# Shaping a nanobody against an Imm35 domain protein

A loop phenylalanine, met by three binder side chains at once, marks this site on an Immunity protein 35 domain-containing protein from Flavobacteriales. Every structure and effect described here is computed, and none rests on binding measurements.

Target: MHTKEQARAKMQRFVDYQNNLIVWNGRGEPDVVIYDHLTEDHPFGWVFYWQVKNIKEDFSNFLAGNGPIIIERDTLNVYKMMTAISTEENIELYKKDKNKLLQLEEDQDGFFDPVNT

Starting nanobody: QVKLQESGGGLVQPGESLTLSCAVSVRFLGEFVEGWYRQAPGKQREMVASILNDKILKYLDSVKGRFTVSRDNTKNTVKLQMNSLKPEDTAIYYCNAKDFRGRRRDDYWGQGTQVTVSS

Here is the predicted structure of the unmutated complex.
Amino acid sequence: MHTKEQARAKMQRFVDYQNNLIVWNGRGEPDVVIYDHLTEDHPFGWVFYWQVKNIKEDFSNFLAGNGPIIIERDTLNVYKMMTAISTEENIELYKKDKNKLLQLEEDQDGFFDPVNT
Amino acid sequence: QVKLQESGGGLVQPGESLTLSCAVSVRFLGEFVEGWYRQAPGKQREMVASILNDKILKYLDSVKGRFTVSRDNTKNTVKLQMNSLKPEDTAIYYCNAKDFRGRRRDDYWGQGTQVTVSS
Repeated sequence: MHTKEQARAKMQRFVDYQNNLIVWNGRGEPDVVIYDHLTEDHPFGWVFYWQVKNIKEDFSNFLAGNGPIIIERDTLNVYKMMTAISTEENIELYKKDKNKLLQLEEDQDGFFDPVNT
Repeated sequence: QVKLQESGGGLVQPGESLTLSCAVSVRFLGEFVEGWYRQAPGKQREMVASILNDKILKYLDSVKGRFTVSRDNTKNTVKLQMNSLKPEDTAIYYCNAKDFRGRRRDDYWGQGTQVTVSS
């Protein structure tokens, strides 16, 4: 059993990793943040939303493919939602067969898909 | 093809409220950003509010706390609740949808609906 603060700390490391990838690939300054006002609390854990801090009016800097992140209450395991279906559908899929969602593992270097690494 | 149809504009007094609605003919979940823009006479069009998958992305600073964007998935409509209206809110309001799937950057626009707040 873990706290929201522990889960958010892991989510912040995920966001930091995403921002490091931006810098590493020469795409400018890192500006991806957690949208804390959207964070959901569920019996299974938390759903975190993440996006660039200041979306430009022309959406030229809009991050796509950034599915919300499930962090489990009991394990702190990390699952990435699919952007092709709604958050509600992702939660139903997680509850029914979470192996259909991308699970990420954390190591000293970042976050990775252990099935396809 | 996405079609957008706005409704709900009109003439109101300062401090009053209006609700704009946008009927959306089709929707692609996940990477389909919907929202509202406005253009006052002699001004550039500006983003008012944006929403993705029922989650609010951004508001124009001057409307924060007064305007609320939402989506009704059953009716496939995007709404803008405008409270505490001011003369500076006078503009044509446009519904917009952006499709970011794959390499798409497709924009779809409604015809616009006039909102006039008398001084």

Numbering runs sequentially along each chain, not by an antibody scheme. Residues belong to the binder unless marked as the target's. Each variant is built on and compared with the incumbent, the best design so far.

## The three binding loops

The first variant is p.Gly30Thr + p.Lys55Gly. Gly30, in CDR1, shares a backbone hydrogen bond with target Thr83, while Lys55, in CDR2, lies against target Leu38 and Tyr49 and forms a salt bridge with target Glu40. What the variant does to predicted binding is reduce it. No reliable pose emerges, so neither edit can be singled out.

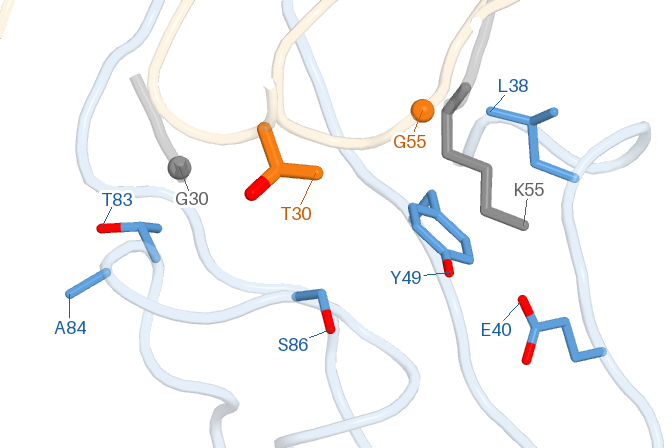
Edits p.Gly30Thr + p.Lys55Gly overlaid on the incumbent's pose near target Glu40 and Thr83, with old side chains gray, new ones orange and target residues blue. Each close-up shows one of several predicted models, with close polar atoms joined by dashes; the text follows the consensus of the predictions, so the two can differ.

In CDR3, p.Phe100Leu + p.Arg105Pro replaces a ring resting on target Phe59 and Phe62 and an arginine grazing target Phe59. What the pair does, in the prediction, is weaken binding. Its placement is uncertain; lost aromatic surface or a proline-constrained loop could be responsible.

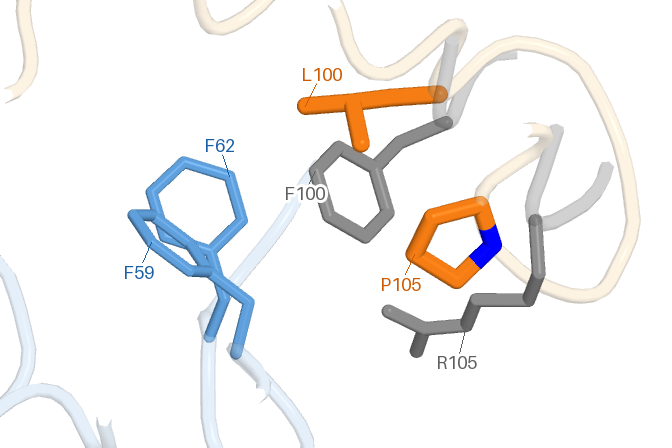
Edits p.Phe100Leu + p.Arg105Pro overlaid on the incumbent's pose beside target Phe59 and Phe62.

With p.Glu31Asp + p.Leu52Ala, two side chains shorten. Glu31 contacts target Ala64 and hydrogen-bonds to target Thr83; Leu52 only brushes target Phe62. The pair is likely beneficial for binding and becomes the incumbent.

The pose shifts. Asp31 keeps the bond to target Thr83 and adds one to the backbone of target Gly65, while Ala52 settles against target Phe62. Arg27 gains a salt bridge with target Glu89 and Asn53 a hydrogen bond to target Asn66, although framework Tyr37 and Met47 leave target Glu57. Smaller side chains may permit closer seating.

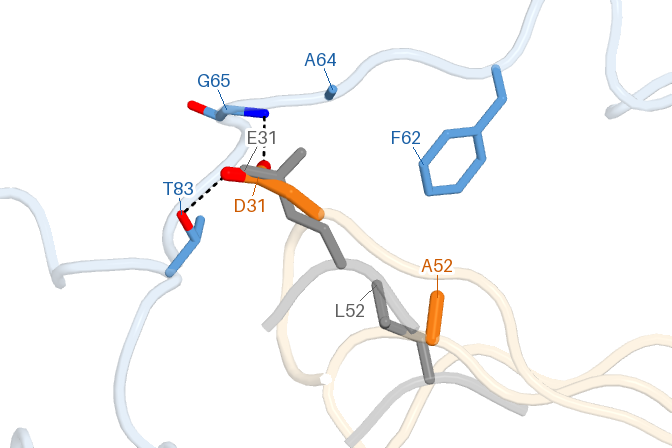
Edits p.Glu31Asp + p.Leu52Ala with target Phe62, Ala64, Gly65 and Thr83.

## Around the target's Thr83 loop

The lone edit p.Asp54Tyr removes a CDR2 carboxylate sitting near negatively charged target Glu88. Predicted affinity improves over the incumbent, and the edit is carried forward. Tyr54 hydrogen-bonds to the backbone of target Thr83 and Ile85 and rests on target Ser86. It probably both relieves repulsion and adds contact surface.

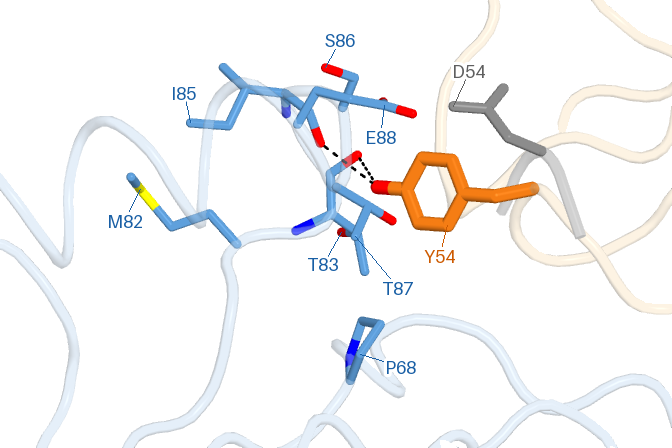
Edit p.Asp54Tyr with target Thr83, Ile85, Ser86 and Glu88.

Next comes p.Leu29Ile + p.Leu57Ile. Leu29 lies on target Ala84 and Ile85, whereas Leu57 has no lasting contact. The variant's modelled grip loosens. Ile29 only skims target Thr83 and Ala84, Ile57 stays disengaged, and Asp31 leaves target Ala64. CDR1 may fit less snugly in this combination.

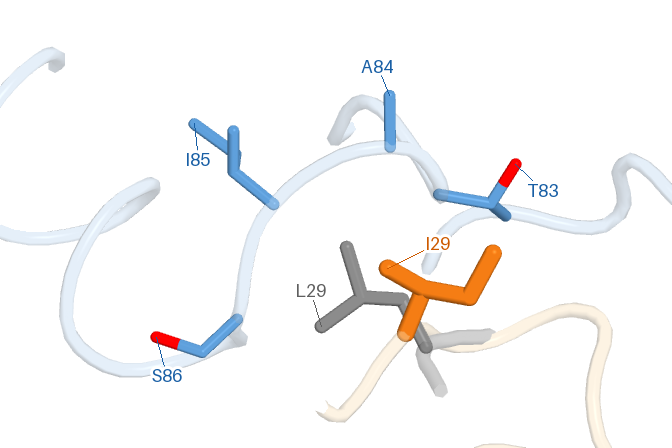
Edit p.Leu29Ile with target Thr83, Ala84 and Ile85.

Variant p.Gly30Ala + p.Lys55Gln alters the glycine bonded to target Thr83 and the lysine paired with target Glu40. Its effect on computed binding is a large reduction. Ala30 keeps the backbone bond, but Gln55 trades the lysine's contacts for target Tyr35, and Tyr54 loses its backbone bonds. Losing the salt bridge plausibly contributes, though a methyl group at position 30 might also disturb the loop.

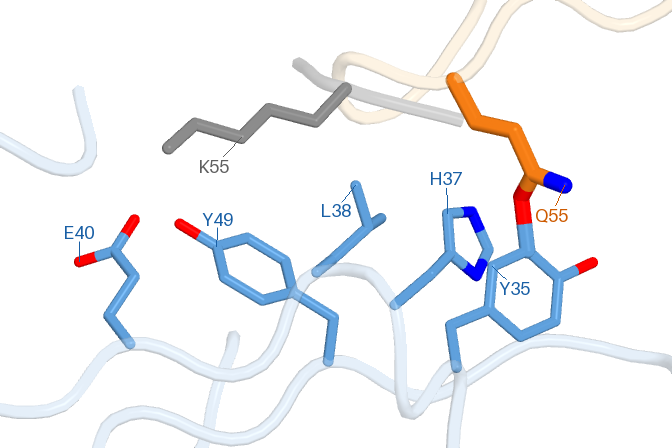
Edit p.Lys55Gln with target Tyr35, Leu38, Glu40 and Tyr49.

## The aromatic patch and its borders

In p.Arg27Thr + p.Val33His + p.Ala52Ser + p.Asn53Thr, Arg27 starts out paired with target Glu89 and Val33 against target Phe59 and Phe62. Ala52 and Asn53 also touch target Phe62, and Asn53 hydrogen-bonds to target Gln51 and Asn66. What these edits do, basically, is cut predicted binding sharply. No dependable pose remains; polar groups beside the rings are one possible cause among several.

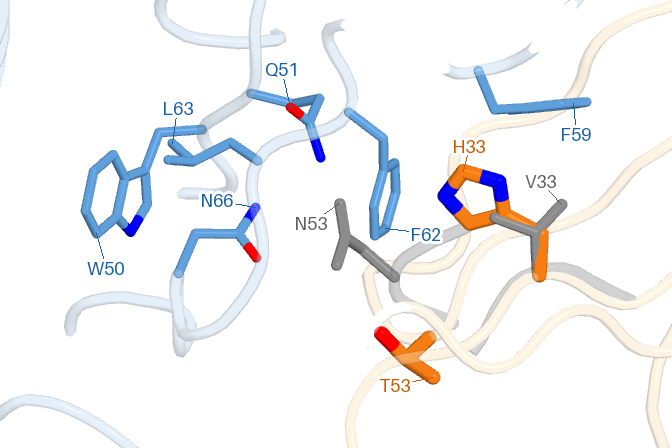
Edits p.Val33His + p.Asn53Thr overlaid on the incumbent's pose near target Gln51, Phe59, Phe62 and Asn66.

Variant p.Leu29Ile + p.Lys55Gly changes the leucine on target Ala84 and Ile85 and the lysine reaching target Glu40. It is likely detrimental to binding. Ile29 just grazes target Ser86, Gly55 holds nothing, and Tyr54 moves toward target Tyr49 and Asn66. Lys55 may help anchor its neighbour.

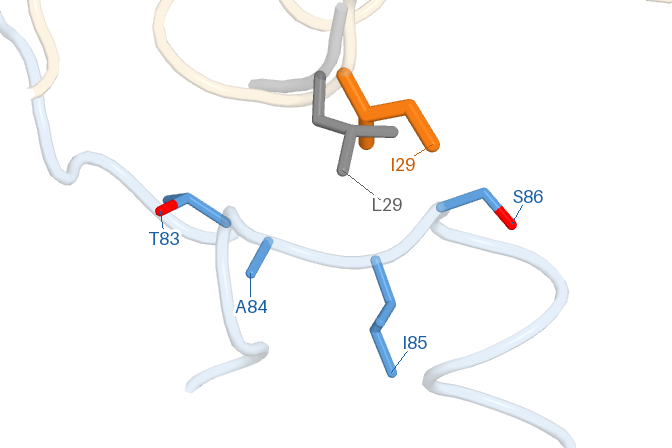
Edit p.Leu29Ile with target Ala84, Ile85 and Ser86.

The pair p.Gly30Ser + p.Lys58Ile involves Gly30's backbone bond to target Thr83 and CDR2's Lys58, which touches target Ile55 and bonds to its backbone. Expected affinity diminishes. Ile58 contacts target Ile55 and Phe59, but neither new residue retains its predecessor's hydrogen bond. Leu29, Asp31 and Tyr54 also shed contacts, suggesting trouble around position 30.

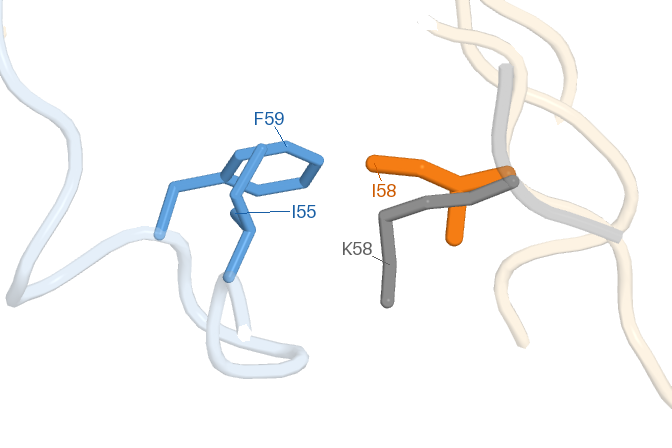
Edit p.Lys58Ile with target Ile55 and Phe59.

## Beside target Gly65

Alone, p.Asp31Asn neutralizes the side chain that touches target Ala64 and Thr83 and hydrogen-bonds to target Gly65 and Thr83. The predicted grip slackens. Asn31 retains only the bond to target Thr83. Since the two residues are similar in size, the carboxylate's ability to accept hydrogen bonds through both oxygens probably matters.

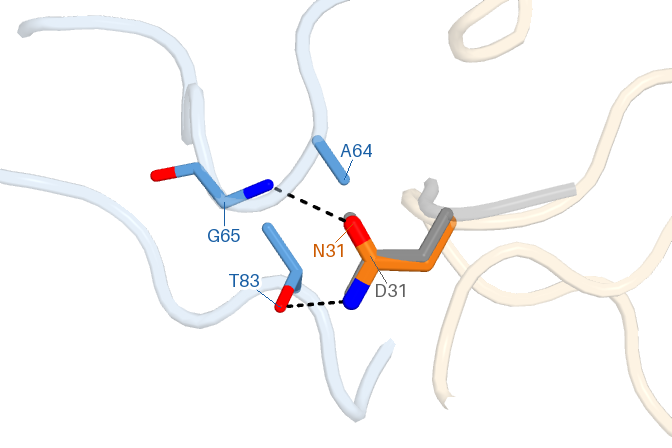
Edit p.Asp31Asn with target Ala64, Gly65 and Thr83.

Variant p.Asp31Tyr + p.Ala52Asn enlarges that same aspartate and the alanine against target Phe62. What it does to modelled binding is reduce it greatly. Tyr31 touches target Gly65 and Thr83 without hydrogen bonding. Asn52 still meets target Phe62, but Asn53 loses that ring and its bonds to target Gln51 and Asn66. Crowding is a reasonable inference.

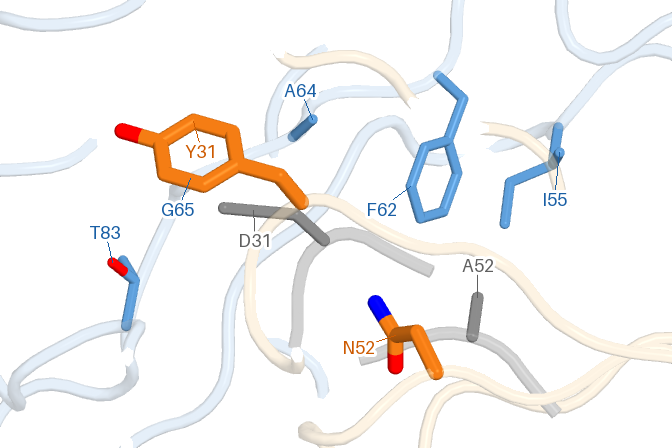
Edits p.Asp31Tyr + p.Ala52Asn with target Phe62, Gly65 and Thr83.

## CDR3 and the edges of the site

Consider p.Ser50Thr + p.Ile56Thr + p.Phe100Arg + p.Arg105Lys. Ser50 brushes target Phe59, Ile56 lies on target Tyr35 and Gln51, Phe100 meets both target phenylalanines, and Arg105 bonds to the backbone of target Asp58. Together the edits severely weaken predicted binding. The pose is unresolved, but replacing two hydrophobic contacts with polar or charged groups could be costly.

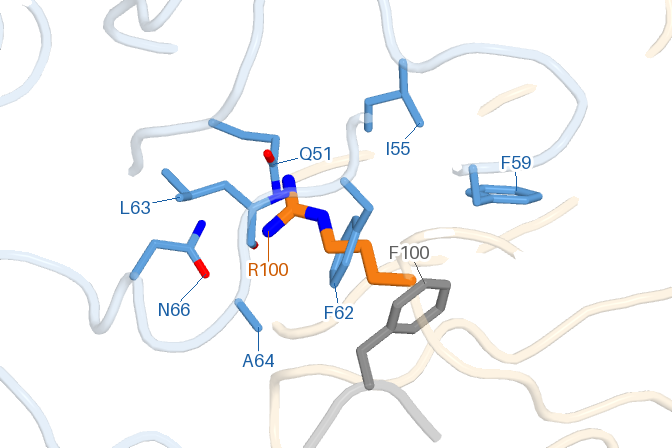
Edit p.Phe100Arg overlaid on the incumbent's pose near target Phe59 and Phe62.

Variant p.Tyr54Asp + p.Lys55Tyr + p.Phe100Leu + p.Arg105Ile changes residues that engage, respectively, the target's Thr83 loop, Glu40, paired phenylalanines and Asp58. It is likely very detrimental to binding. Asp54 disengages, and Tyr55 covers target Leu38 and Tyr49 without a salt bridge. Leu100 keeps target Phe62 and gains a backbone bond to target Arg27, while Ile105 takes up target Phe59. Reversing the earlier gain at position 54 probably explains part of the loss.

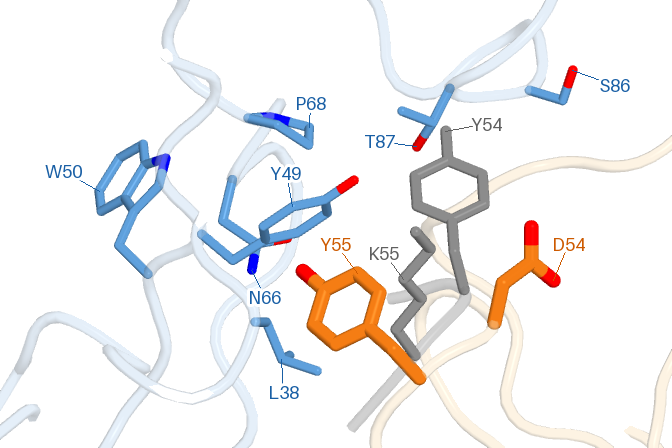
Edits p.Tyr54Asp + p.Lys55Tyr with target Leu38, Tyr49 and Ser86.

The single edit p.Asp99Leu concerns a CDR3 residue with no persistent target contact. Computed affinity falls far below the incumbent's. Leu99 makes no steady contact either, yet Leu29 loses its packing and Gly30 its backbone bond. Direct contacts cannot explain this; Asp99 may support the binder's loop conformations.

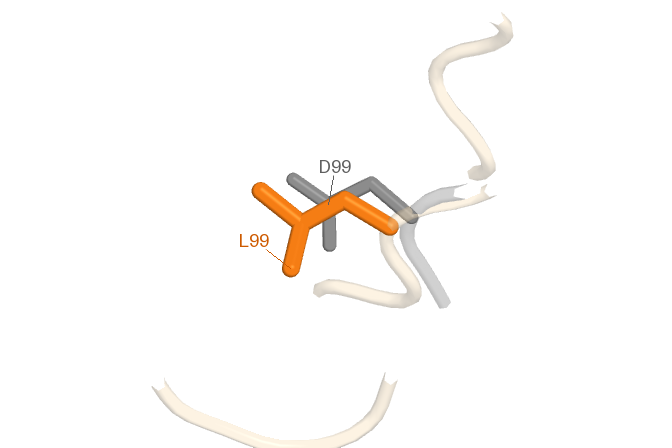
Edit p.Asp99Leu, with no target residue close enough to draw.

In p.Arg27Glu + p.Tyr54Pro, the old residues supply the salt bridge to target Glu89 and backbone bonds to target Thr83 and Ile85. The modelled grip loosens greatly. Glu27 finds no partner, Pro54 rests only on target Tyr49, and Asn53 releases target Gln51. Both charge reversal and the loss of tyrosine's reach could contribute.

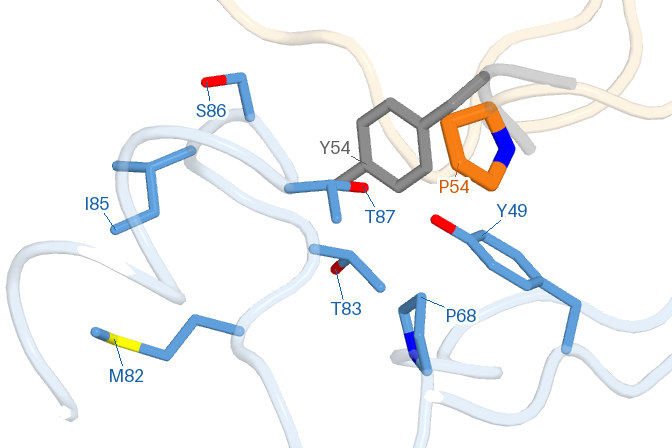
Edit p.Tyr54Pro with target Tyr49, Thr83, Ile85 and Ser86.

Variant p.Leu29Ile + p.Lys58Leu + p.Arg104Gly + p.Arg105Gln replaces the leucine on target Ala84 and Ile85, the lysine on target Ile55, an unengaged arginine, and the arginine bonded to target Asp58. What it does to predicted binding is improve it, making it the incumbent.

This time Ile29 preserves the leucine's packing. Leu58 contacts target Ile55 and Phe59, Gly104 stays free, Gln105 skims target Asp58 and Phe59, and Tyr54 gains target Tyr49. Hydrophobic coverage may help, but Ile58 made the same contacts in a losing variant, and no edit here is isolated.

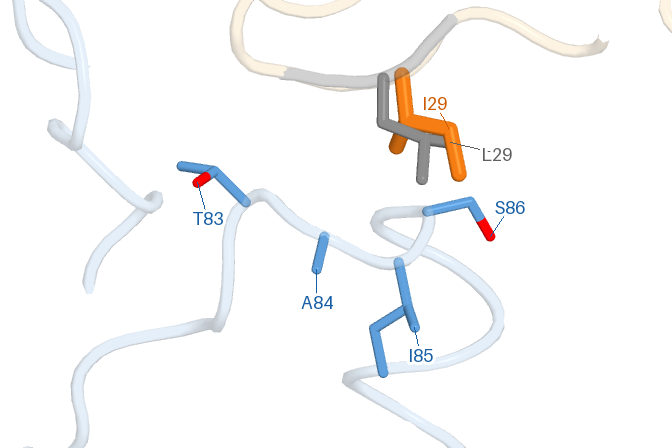
Edit p.Leu29Ile with target Thr83, Ala84, Ile85 and Ser86.

## The assembled interface

The best design carries p.Leu29Ile + p.Glu31Asp + p.Leu52Ala + p.Asp54Tyr + p.Lys58Leu + p.Arg104Gly + p.Arg105Gln. It is predicted to bind far better than the start, with moderate confidence in its interface.

Final nanobody: QVKLQESGGGLVQPGESLTLSCAVSVRFIGDFVEGWYRQAPGKQREMVASIANYKILLYLDSVKGRFTVSRDNTKNTVKLQMNSLKPEDTAIYYCNAKDFRGRGQDDYWGQGTQVTVSS

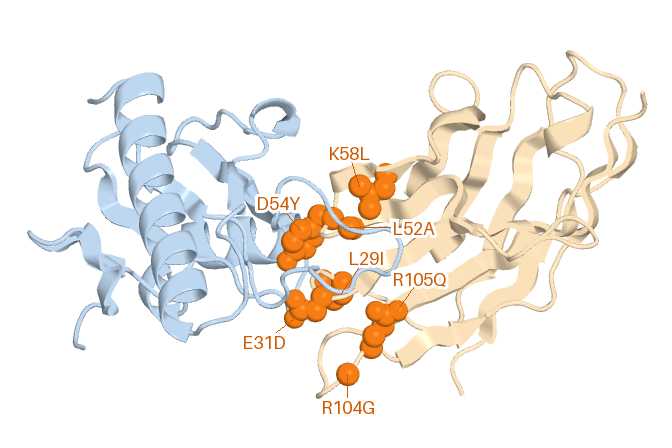
The final complex, with target pale blue, binder pale orange and side chains differing from the start as orange spheres.

The predictions favor nonpolar cover for target Phe59 and Phe62, supplied by Val33, a small Ala52, Leu58 and Phe100, with Lys98 alongside. Along the target's Thr83 loop, they favor leucine or isoleucine at 29, depending on context, glycine at 30 and aspartate at 31, which also reaches target Gly65. Position 54 suits tyrosine, which in the final model packs against target Tyr49, Pro68 and Ser86.

Around these, the favored design keeps Arg27 and Lys55 opposite target Glu89 and Glu40, Asn53 bonded to target Gln51 and Asn66, and Ile56 against target Tyr35. The evidence for these comes from contacts and combined edits. Single edits argue more directly against an acid at 54, an amide at 31 and leucine in place of Asp99, even though that residue lies off the interface.